# A minibinder against a ribonuclease J C-terminal domain

Target, a ribonuclease J C-terminal domain-containing protein from a marine sediment metagenome: MYVDGLSVGDIGGVVLRNRRMLSKDGMVVAIVAVNRQTGKLVGRPDIVTRGFVDTREFKDMIEESRDLLARTLDHSGVRAAEWSFINNRVRDVLDKFYYEQTKLRPMILPFMVKV

Starting binder, 81 residues: LEIYIEPPDDDPELYIFVKKILPQVKKAVSDVQEELAKKGKGSKKENYKLIIKPIVPVVETVLDEFFEKAKKEEFEELLAN

In silico complex, binder last:
Amino acid sequence: MYVDGLSVGDIGGVVLRNRRMLSKDGMVVAIVAVNRQTGKLVGRPDIVTRGFVDTREFKDMIEESRDLLARTLDHSGVRAAEWSFINNRVRDVLDKFYYEQTKLRPMILPFMVKV
Amino acid sequence: LEIYIEPPDDDPELYIFVKKILPQVKKAVSDVQEELAKKGKGSKKENYKLIIKPIVPVVETVLDEFFEKAKKEEFEELLAN
């Protein structure tokens, strides 16, 4: 069973200028998998970034953010399985953390999988 | 399996990005599920971790393509001006 939060309107034409706005401070996709029965994390959250920071130079920061997410979401219990909670919590936690560490505000895009 | 992702409402480029990534993730996960079913093996807990493994590389591939296009476009604009 798939639940799709995407609704696609008519974008029309070639609208490539918006990619510059998207890449200002880059993008961070946070991948969070939860067990639908227990609300527990499956594995550690994964972080994929592009156009943000050089991940080779900032490896420790990225790993720290993965740990921060894991601790925050694991302590949330059954509520961690709710999309609205995951969406808001991940955005809030990572936005604050990355701003404190880099003074950048990348686009945070949570990606939740219920298994 | 349920997948949740929501782009900002006012960003059509993110809508396009999400539209491209979602079917590729579903395909990759489905392929792993079929492989596990053929073997008829493994605990459910370990299967969950195997099922989600392909998501990261799919996301990386789509992001790389998305940002490589943006870089090309920016470079071509500089040359035109």

The site centered on a target β-sheet bearing Met27, Val29, Ile31, Leu109 and Phe111, with Arg50 to one side and a helix carrying Arg19 and Leu22 nearby. The binder paired a short strand with target Met112 and Lys114 and laid two helices across the surface.

All structures were modeled, so every effect on binding is a prediction rather than a measurement. Each variant was made from and compared with the baseline, the best design up to that point. Substitutions always refer to the binder.

## The strand and the long helix

The first variant was Ile3Ala+Lys26Ile+Glu77Leu. Of the original residues, only Ile3 had a steady partner, target Phe111. Predicted affinity was essentially unchanged, and the starting design remained the baseline. Ala3 still touched Phe111 and Leu77 reached target Leu16, but the pose shifted, so gains and losses may have canceled.

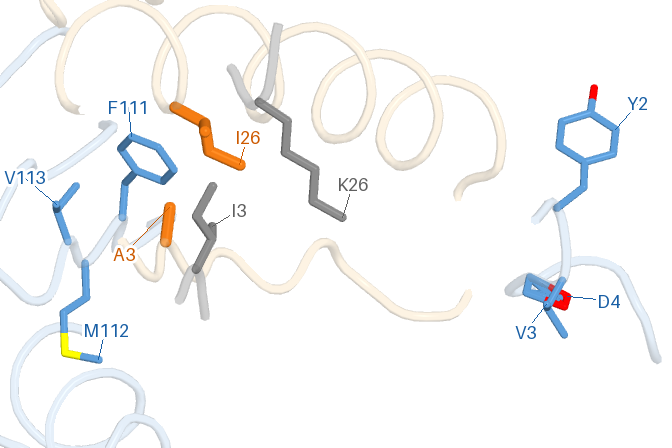
Ile3Ala and Lys26Ile with target Phe111, Met112 and Val113; in close-ups, old side chains are gray, new ones orange and target residues blue. Dashes in these pictures mark polar contacts in a single prediction; the text goes by what most predictions agree on, which may be fewer bonds.

In Tyr4Phe+Leu63Val+Asp64Trp+Lys69Glu, Tyr4 had rested on target Trp83, Met112 and Lys114, and Leu63 on target Met27, Val48 and Arg50. Asp64 had formed a salt bridge with Arg50, while Lys69 lay near the like charge of target Arg19. Predicted affinity fell. Phe4 kept the tyrosine's contacts, but Val63 and Trp64 merely packed against Arg50, suggesting a cost from reduced hydrophobic coverage or the lost ion pair.

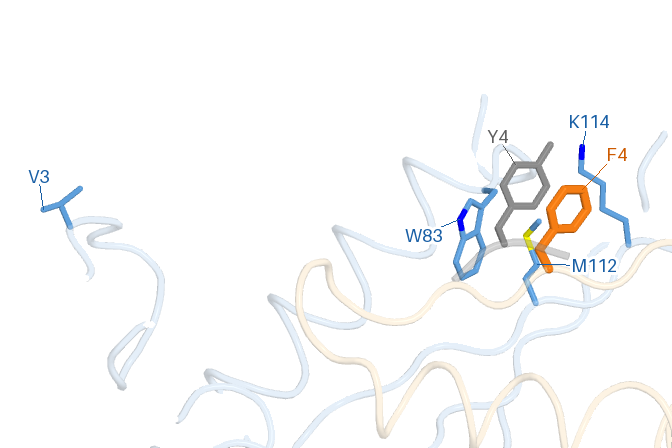
Tyr4Phe with target Trp83, Met112 and Lys114.

Ala70Val+Glu74Leu altered the far end of the long helix, where Ala70 contacted target Arg19 and Glu74 grazed target Arg20. Predicted affinity rose, making this the baseline. Val70 stayed against Arg19, and Leu74 lightly touched target Arg20 and Ser23. Arginine has a nonpolar stem, which the more hydrophobic pair may have covered better.

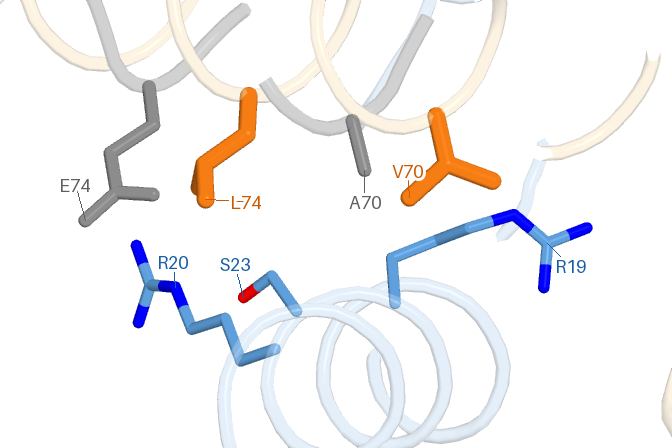
Glu74Leu and Ala70Val with target Arg19, Arg20 and Ser23.

Asp11Ser+Phe67Met replaced a hydrogen-bond partner of target Asn18 and a ring lying against target Leu22, Gly26, Met27 and Arg50. Predicted affinity held level, and the baseline stood. Ser11 only brushed Asn18, whereas Met67 retained Leu22 and Arg50, so a flexible hydrophobic chain seemed an adequate stand-in for the ring.

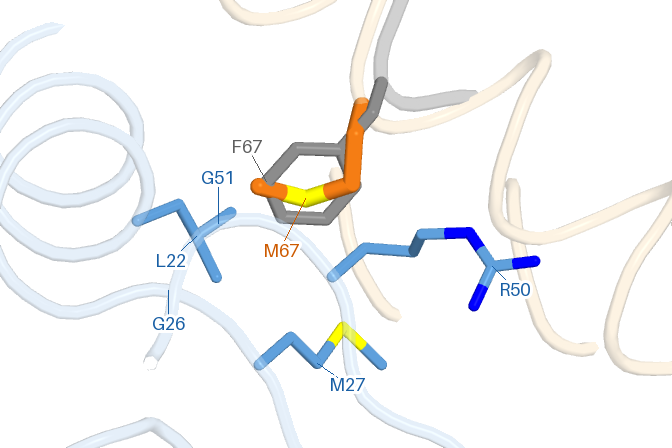
Phe67Met with target Leu22, Gly26, Met27 and Arg50.

Tyr4Lys+Ile52Pro+Phe66Tyr changed three packing residues: Tyr4 on target Trp83, Met112 and Lys114, Ile52 on target Ala33 and Val42, and Phe66 on target Leu22. Predicted affinity fell sharply. In a shifted pose, Lys4 kept its backbone hydrogen bond but packed only on Trp83, while Pro52 and Tyr66 made glancing contacts. Lost packing and a proline within the helix were both plausible causes.

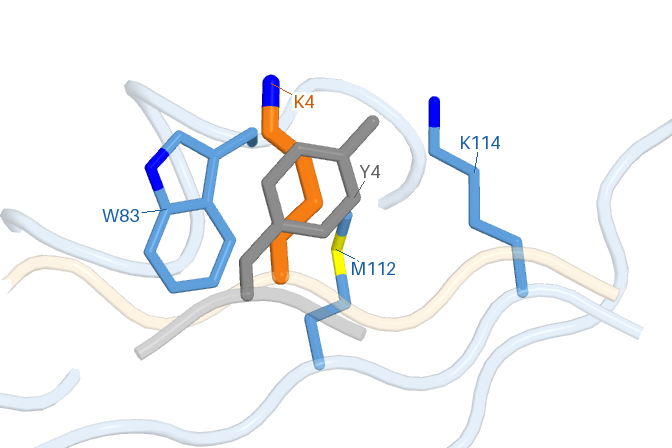
Tyr4Lys with target Trp83, Met112 and Lys114.

## The loop and the contacts around the target helix

In Asp10Pro+Glu13Lys+Lys20Tyr+Glu73Tyr, Asp10 had grazed target Val14, Glu13 had grazed target Val15 and Arg19, and Lys20 had no steady partner. Glu73 had formed a salt bridge with Arg19. A large fall in predicted affinity followed. The binder moved, Lys13 settled on target Met21, and the bridge disappeared. Removing three acids near an arginine-rich helix probably weakened electrostatic attraction.

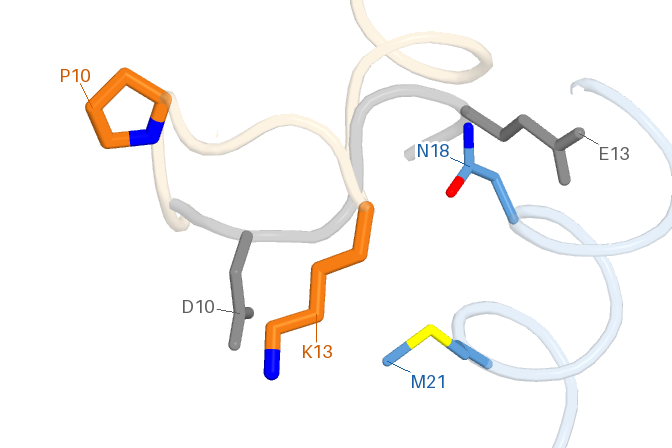
Glu13Lys and Asp10Pro with target Asn18 and Met21, the old binder superposed on the new pose.

Lys49Asn+Phe66Asp replaced a lysine that skimmed target Val42 and Gly43 and the phenylalanine on target Leu22. Predicted affinity dropped steeply, and no reliable pose emerged. New contacts could not be assigned, but exchanging a ring for a charge beside leucine was the likelier liability.

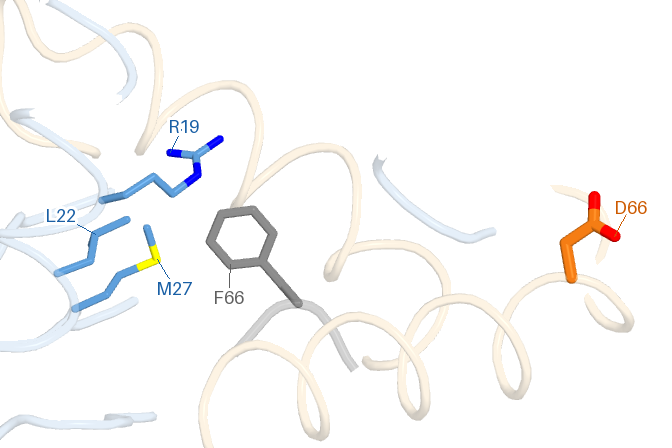
Phe66Asp, overlaid on the baseline pose, with target Arg19, Leu22 and Met27.

Of the residues changed in Glu6Trp+Lys69Phe+Lys72Ile, only Glu6 engaged the target, packing on Trp83 and hydrogen-bonding through its backbone to Arg91. Predicted affinity fell. Trp6 touched those residues only lightly, and neither Phe69 nor Ile72 found a partner. The added hydrophobic bulk apparently offered nothing to offset the loosened loop contact.

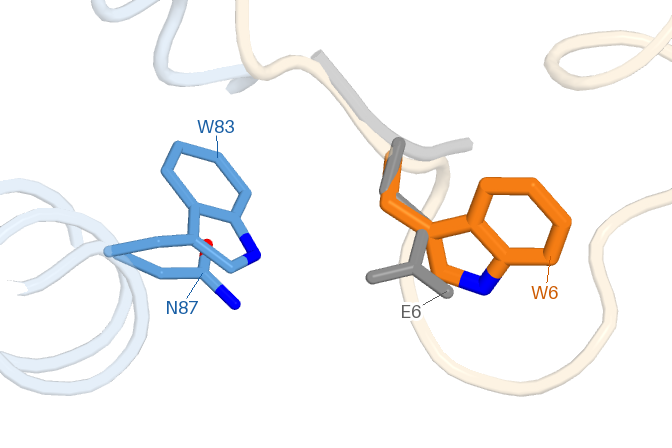
Glu6Trp with target Trp83 and Asn87.

Asp11Tyr+Leu63Glu+Phe66Tyr+Glu77Met changed residues that had contacted target Asn18, Arg50, Leu22, and Leu16 plus Arg20, respectively. The fall in predicted affinity was large, and the binder could not be placed with confidence. Polar groups at positions 63 and 66 may have disrupted the helix's hydrophobic face, although the four effects could not be separated.

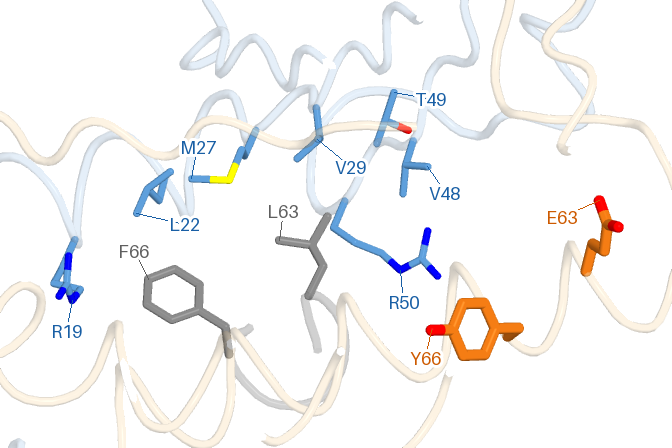
Leu63Glu and Phe66Tyr, overlaid on the baseline pose, with target Leu22, Met27, Val48 and Arg50.

Glu2Ala+Asp64His removed two acids, Glu2 paired with target Arg36 and Lys114, and Asp64 paired with target Arg50. Predicted affinity barely moved, and the baseline was retained. Ala2 preserved the backbone hydrogen bond to Lys114, while His64 packed against and hydrogen-bonded to Arg50. These salt bridges therefore seemed dispensable when such contacts remained.

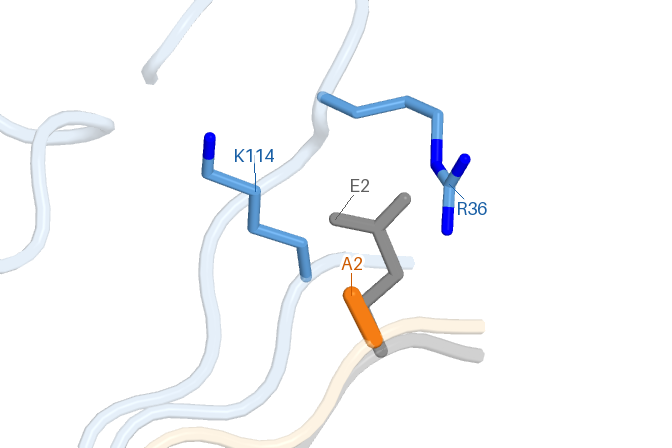
Glu2Ala with target Arg36 and Lys114.

Asp64Tyr+Phe66Asp altered the binder's partners for target Arg50 and Leu22. Predicted affinity fell steeply, with no dependable pose. All four variants replacing Phe66 with a more polar residue had fared very poorly, which implicated the ring's nonpolar contact, though none changed that position alone.

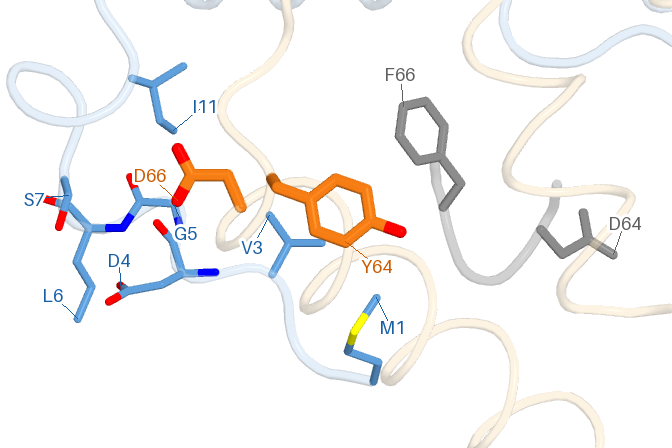
Phe66Asp and Asp64Tyr, overlaid on the baseline pose, with target Met1, Val3, Asp4 and Leu6.

In Pro7Trp+Lys45Leu+Glu76Ile, Pro7 had brushed target Leu109 and the other two had no steady contacts. Predicted affinity declined. Trp7 and Leu45 only grazed target Leu109 and Val42, respectively, and binder Leu14 lost target Met107. Removing the proline may have loosened the loop leading into the first helix.

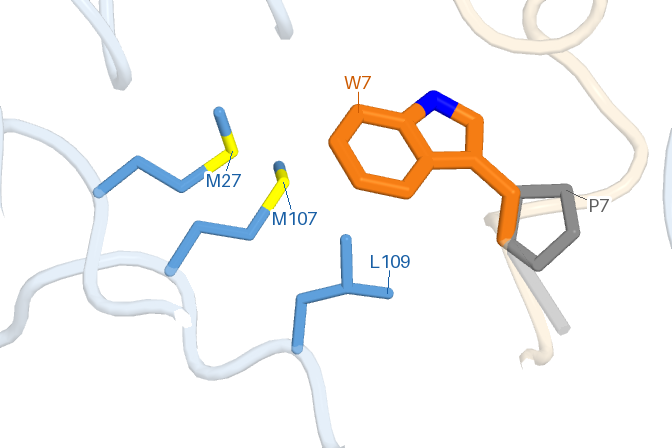
Pro7Trp with target Met27, Met107 and Leu109.

## The target sheet and its margins

Leu1Val+Ile3Leu+Ile5Leu exchanged aliphatic residues at the binder's N-terminus. Leu1 had touched target Val113 and Val115, Ile3 target Phe111, and Ile5 target Leu109 and Phe111. Predicted affinity rose, and the variant became the baseline. Val1 kept Val115, Leu3 spanned Phe111 and Val113, and Leu5 kept both partners. Binder Leu22 also reached Phe111, suggesting a closer collective fit around that ring.

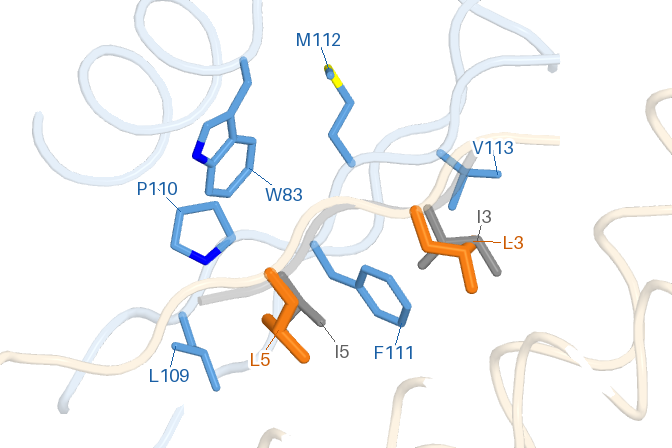
Ile5Leu and Ile3Leu with target Leu109, Phe111 and Val113.

In Pro8Glu+Tyr48Gln+Phe67Met+Lys71Arg, Pro8 had packed on target Met107, Tyr48 on target Val115, and Phe67 on target Leu22, Gly26, Met27 and Arg50; Lys71 had no steady partner. The result was a rise in predicted affinity, and all four were carried forward. Glu8 formed a salt bridge with target Arg91, and Gln48 hydrogen-bonded to target Asn35 while retaining Val115. Met67 kept Leu22 and Arg50, and Arg71 grazed target Ser23. The new polar pairings were plausible contributors, though neither was tested separately.

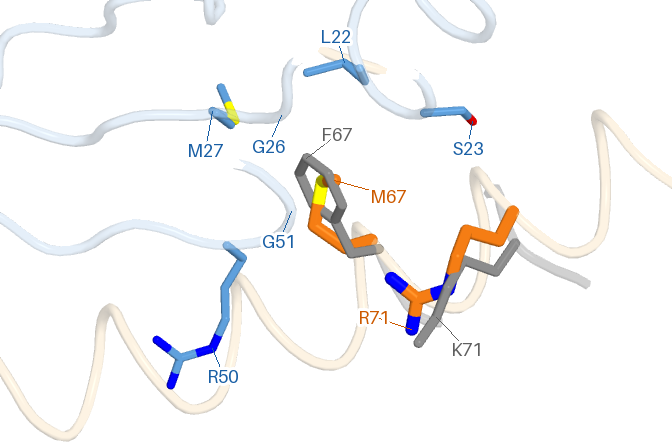
Phe67Met and Lys71Arg with target Leu22, Ser23, Met27 and Arg50.

Val25Ile+Val56Arg enlarged two valines, which had touched target Phe111 and Asp46, respectively. Predicted affinity fell. Arg56 gained a salt bridge to Asp46 and a hydrogen bond to the backbone of target Ile47, while Ile25 stayed on Phe111. Binder Val59 lost Phe111, but the contacts did not clearly explain the decline.

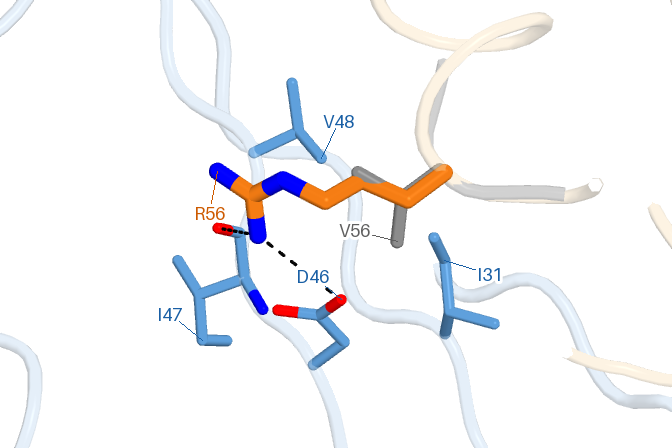
Val56Arg with target Asp46, Ile47 and Val48.

Leu3Trp+Met67Leu replaced the leucine on target Phe111 and Val113 and the methionine on target Leu22 and Arg50. Predicted affinity fell sharply. Both new residues kept those partners, yet binder Phe66 lost target Met27, and binder Val70 and Glu73 no longer packed on target Arg19. A bulky indole or a branched leucine may have disturbed the seating of the long helix.

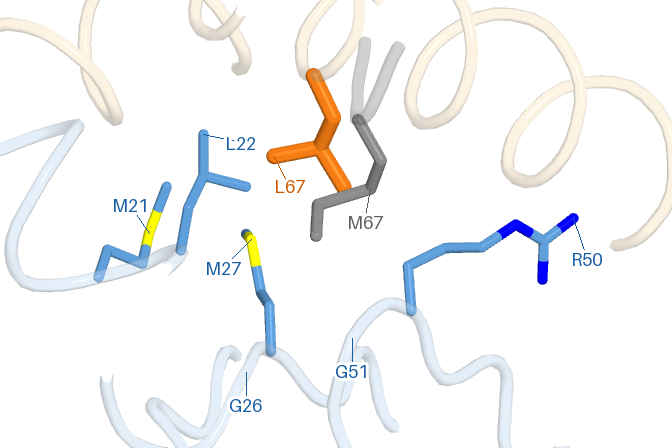
Met67Leu with target Leu22, Met27 and Arg50.

## The first helix and its surroundings

In Asp11Thr+Glu73Leu+Glu77Asp, Asp11 had touched target Val14 and Val15 and hydrogen-bonded to target Asn18, while both glutamates formed salt bridges with target Arg19. Predicted affinity went down. Thr11 contacted target Met107 instead, Leu73 only packed on Arg19, and Asp77 kept its bridge. Since an earlier variant had tolerated serine at position 11, the lost charge at 73 was a reasonable suspect.

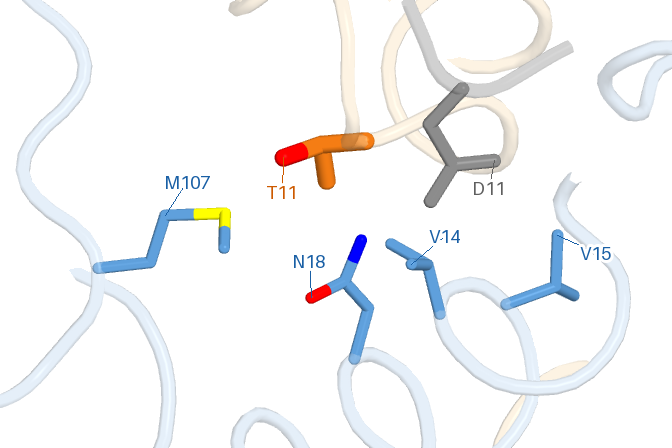
Asp11Thr with target Val14, Val15, Asn18 and Met107.

Phe17Ile+Asp64Tyr changed a ring spanning target Met27 and Leu109 and the acid paired with target Arg50. Predicted affinity fell. Ile17 reached only Met27, and Tyr64 packed on Arg50 without the salt bridge. Because histidine had been tolerated at 64, the shorter reach at 17 or the absence of any polar bond to Arg50 seemed likelier than charge loss alone.

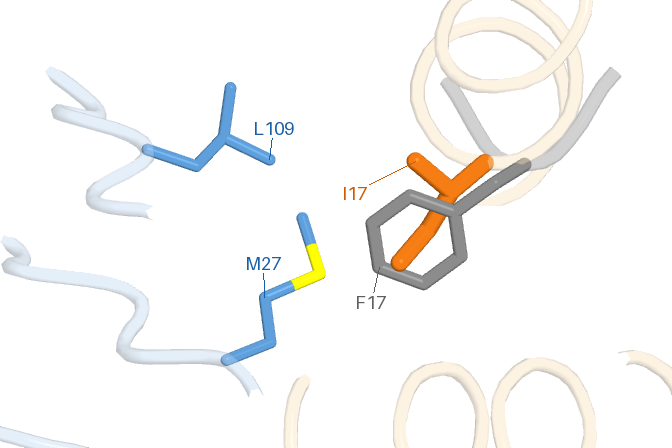
Phe17Ile with target Met27 and Leu109.

In Leu14Thr+Asn47Ala+Pro54Ser, only Leu14 had a steady partner, target Met107. Predicted affinity was lower. Thr14 still touched Met107, positions 47 and 54 remained out of contact, and binder Glu6 lost its backbone hydrogen bond to target Arg91. The smaller, more polar threonine may have covered the methionine less well.

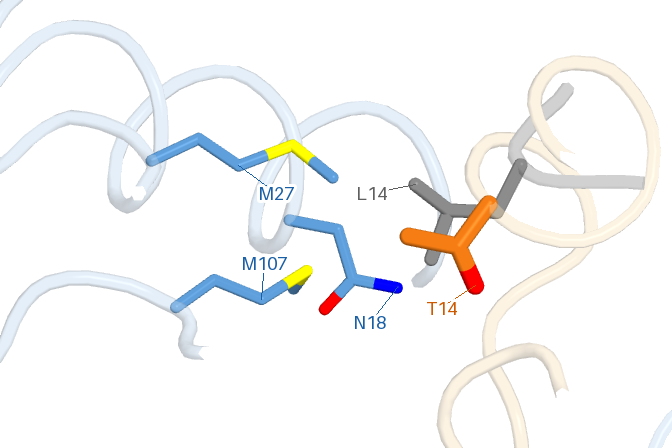
Leu14Thr with target Asn18, Met27 and Met107.

## The interface as a whole

The best design combined Ala70Val+Glu74Leu, Leu1Val+Ile3Leu+Ile5Leu and Pro8Glu+Tyr48Gln+Phe67Met+Lys71Arg. Its predicted affinity was far above that of the starting binder, and its interface was modeled with confidence.

Final binder: VELYLEPEDDDPELYIFVKKILPQVKKAVSDVQEELAKKGKGSKKENQKLIIKPIVPVVETVLDEFMEKVRKELFEELLAN

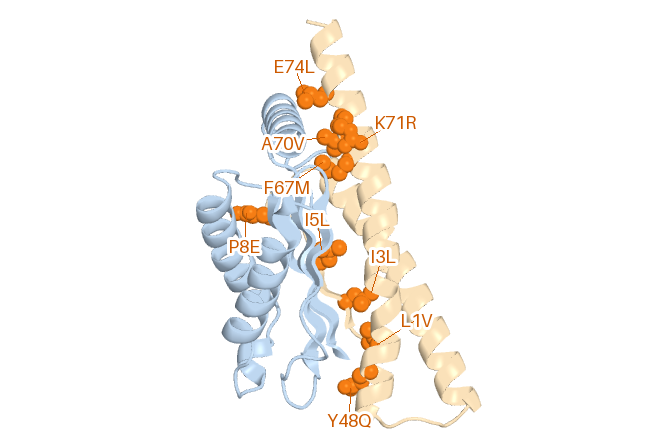
The final complex, with the target pale blue, the binder pale orange and side chains differing from the start as orange spheres.

Because substitutions came in groups, preferences at individual positions remained inferences. The predictions favored a binder strand paired with target Met112 and Lys114, with an aromatic ring at position 4 and leucines at 3 and 5 around target Phe111. They also favored hydrophobic coverage of the sheet by binder Leu14, Phe17, Ile52 and Leu63. Against the target helix, the preferred binder residues were Phe66, methionine or phenylalanine at 67, Val70 and Leu74.

At the margins, the models favored binder acids at 8 for target Arg91 and at 73 and 77 for target Arg19, glutamine at 48 for target Asn35, and aspartate or histidine at 64 for target Arg50. They disfavored variants with polar residues at 63 or 66, proline at 52, tryptophan at 3, 6 or 7, or smaller side chains at 14 and 17. An extra salt bridge or more hydrophobic bulk did not by itself ensure a rise in predicted affinity.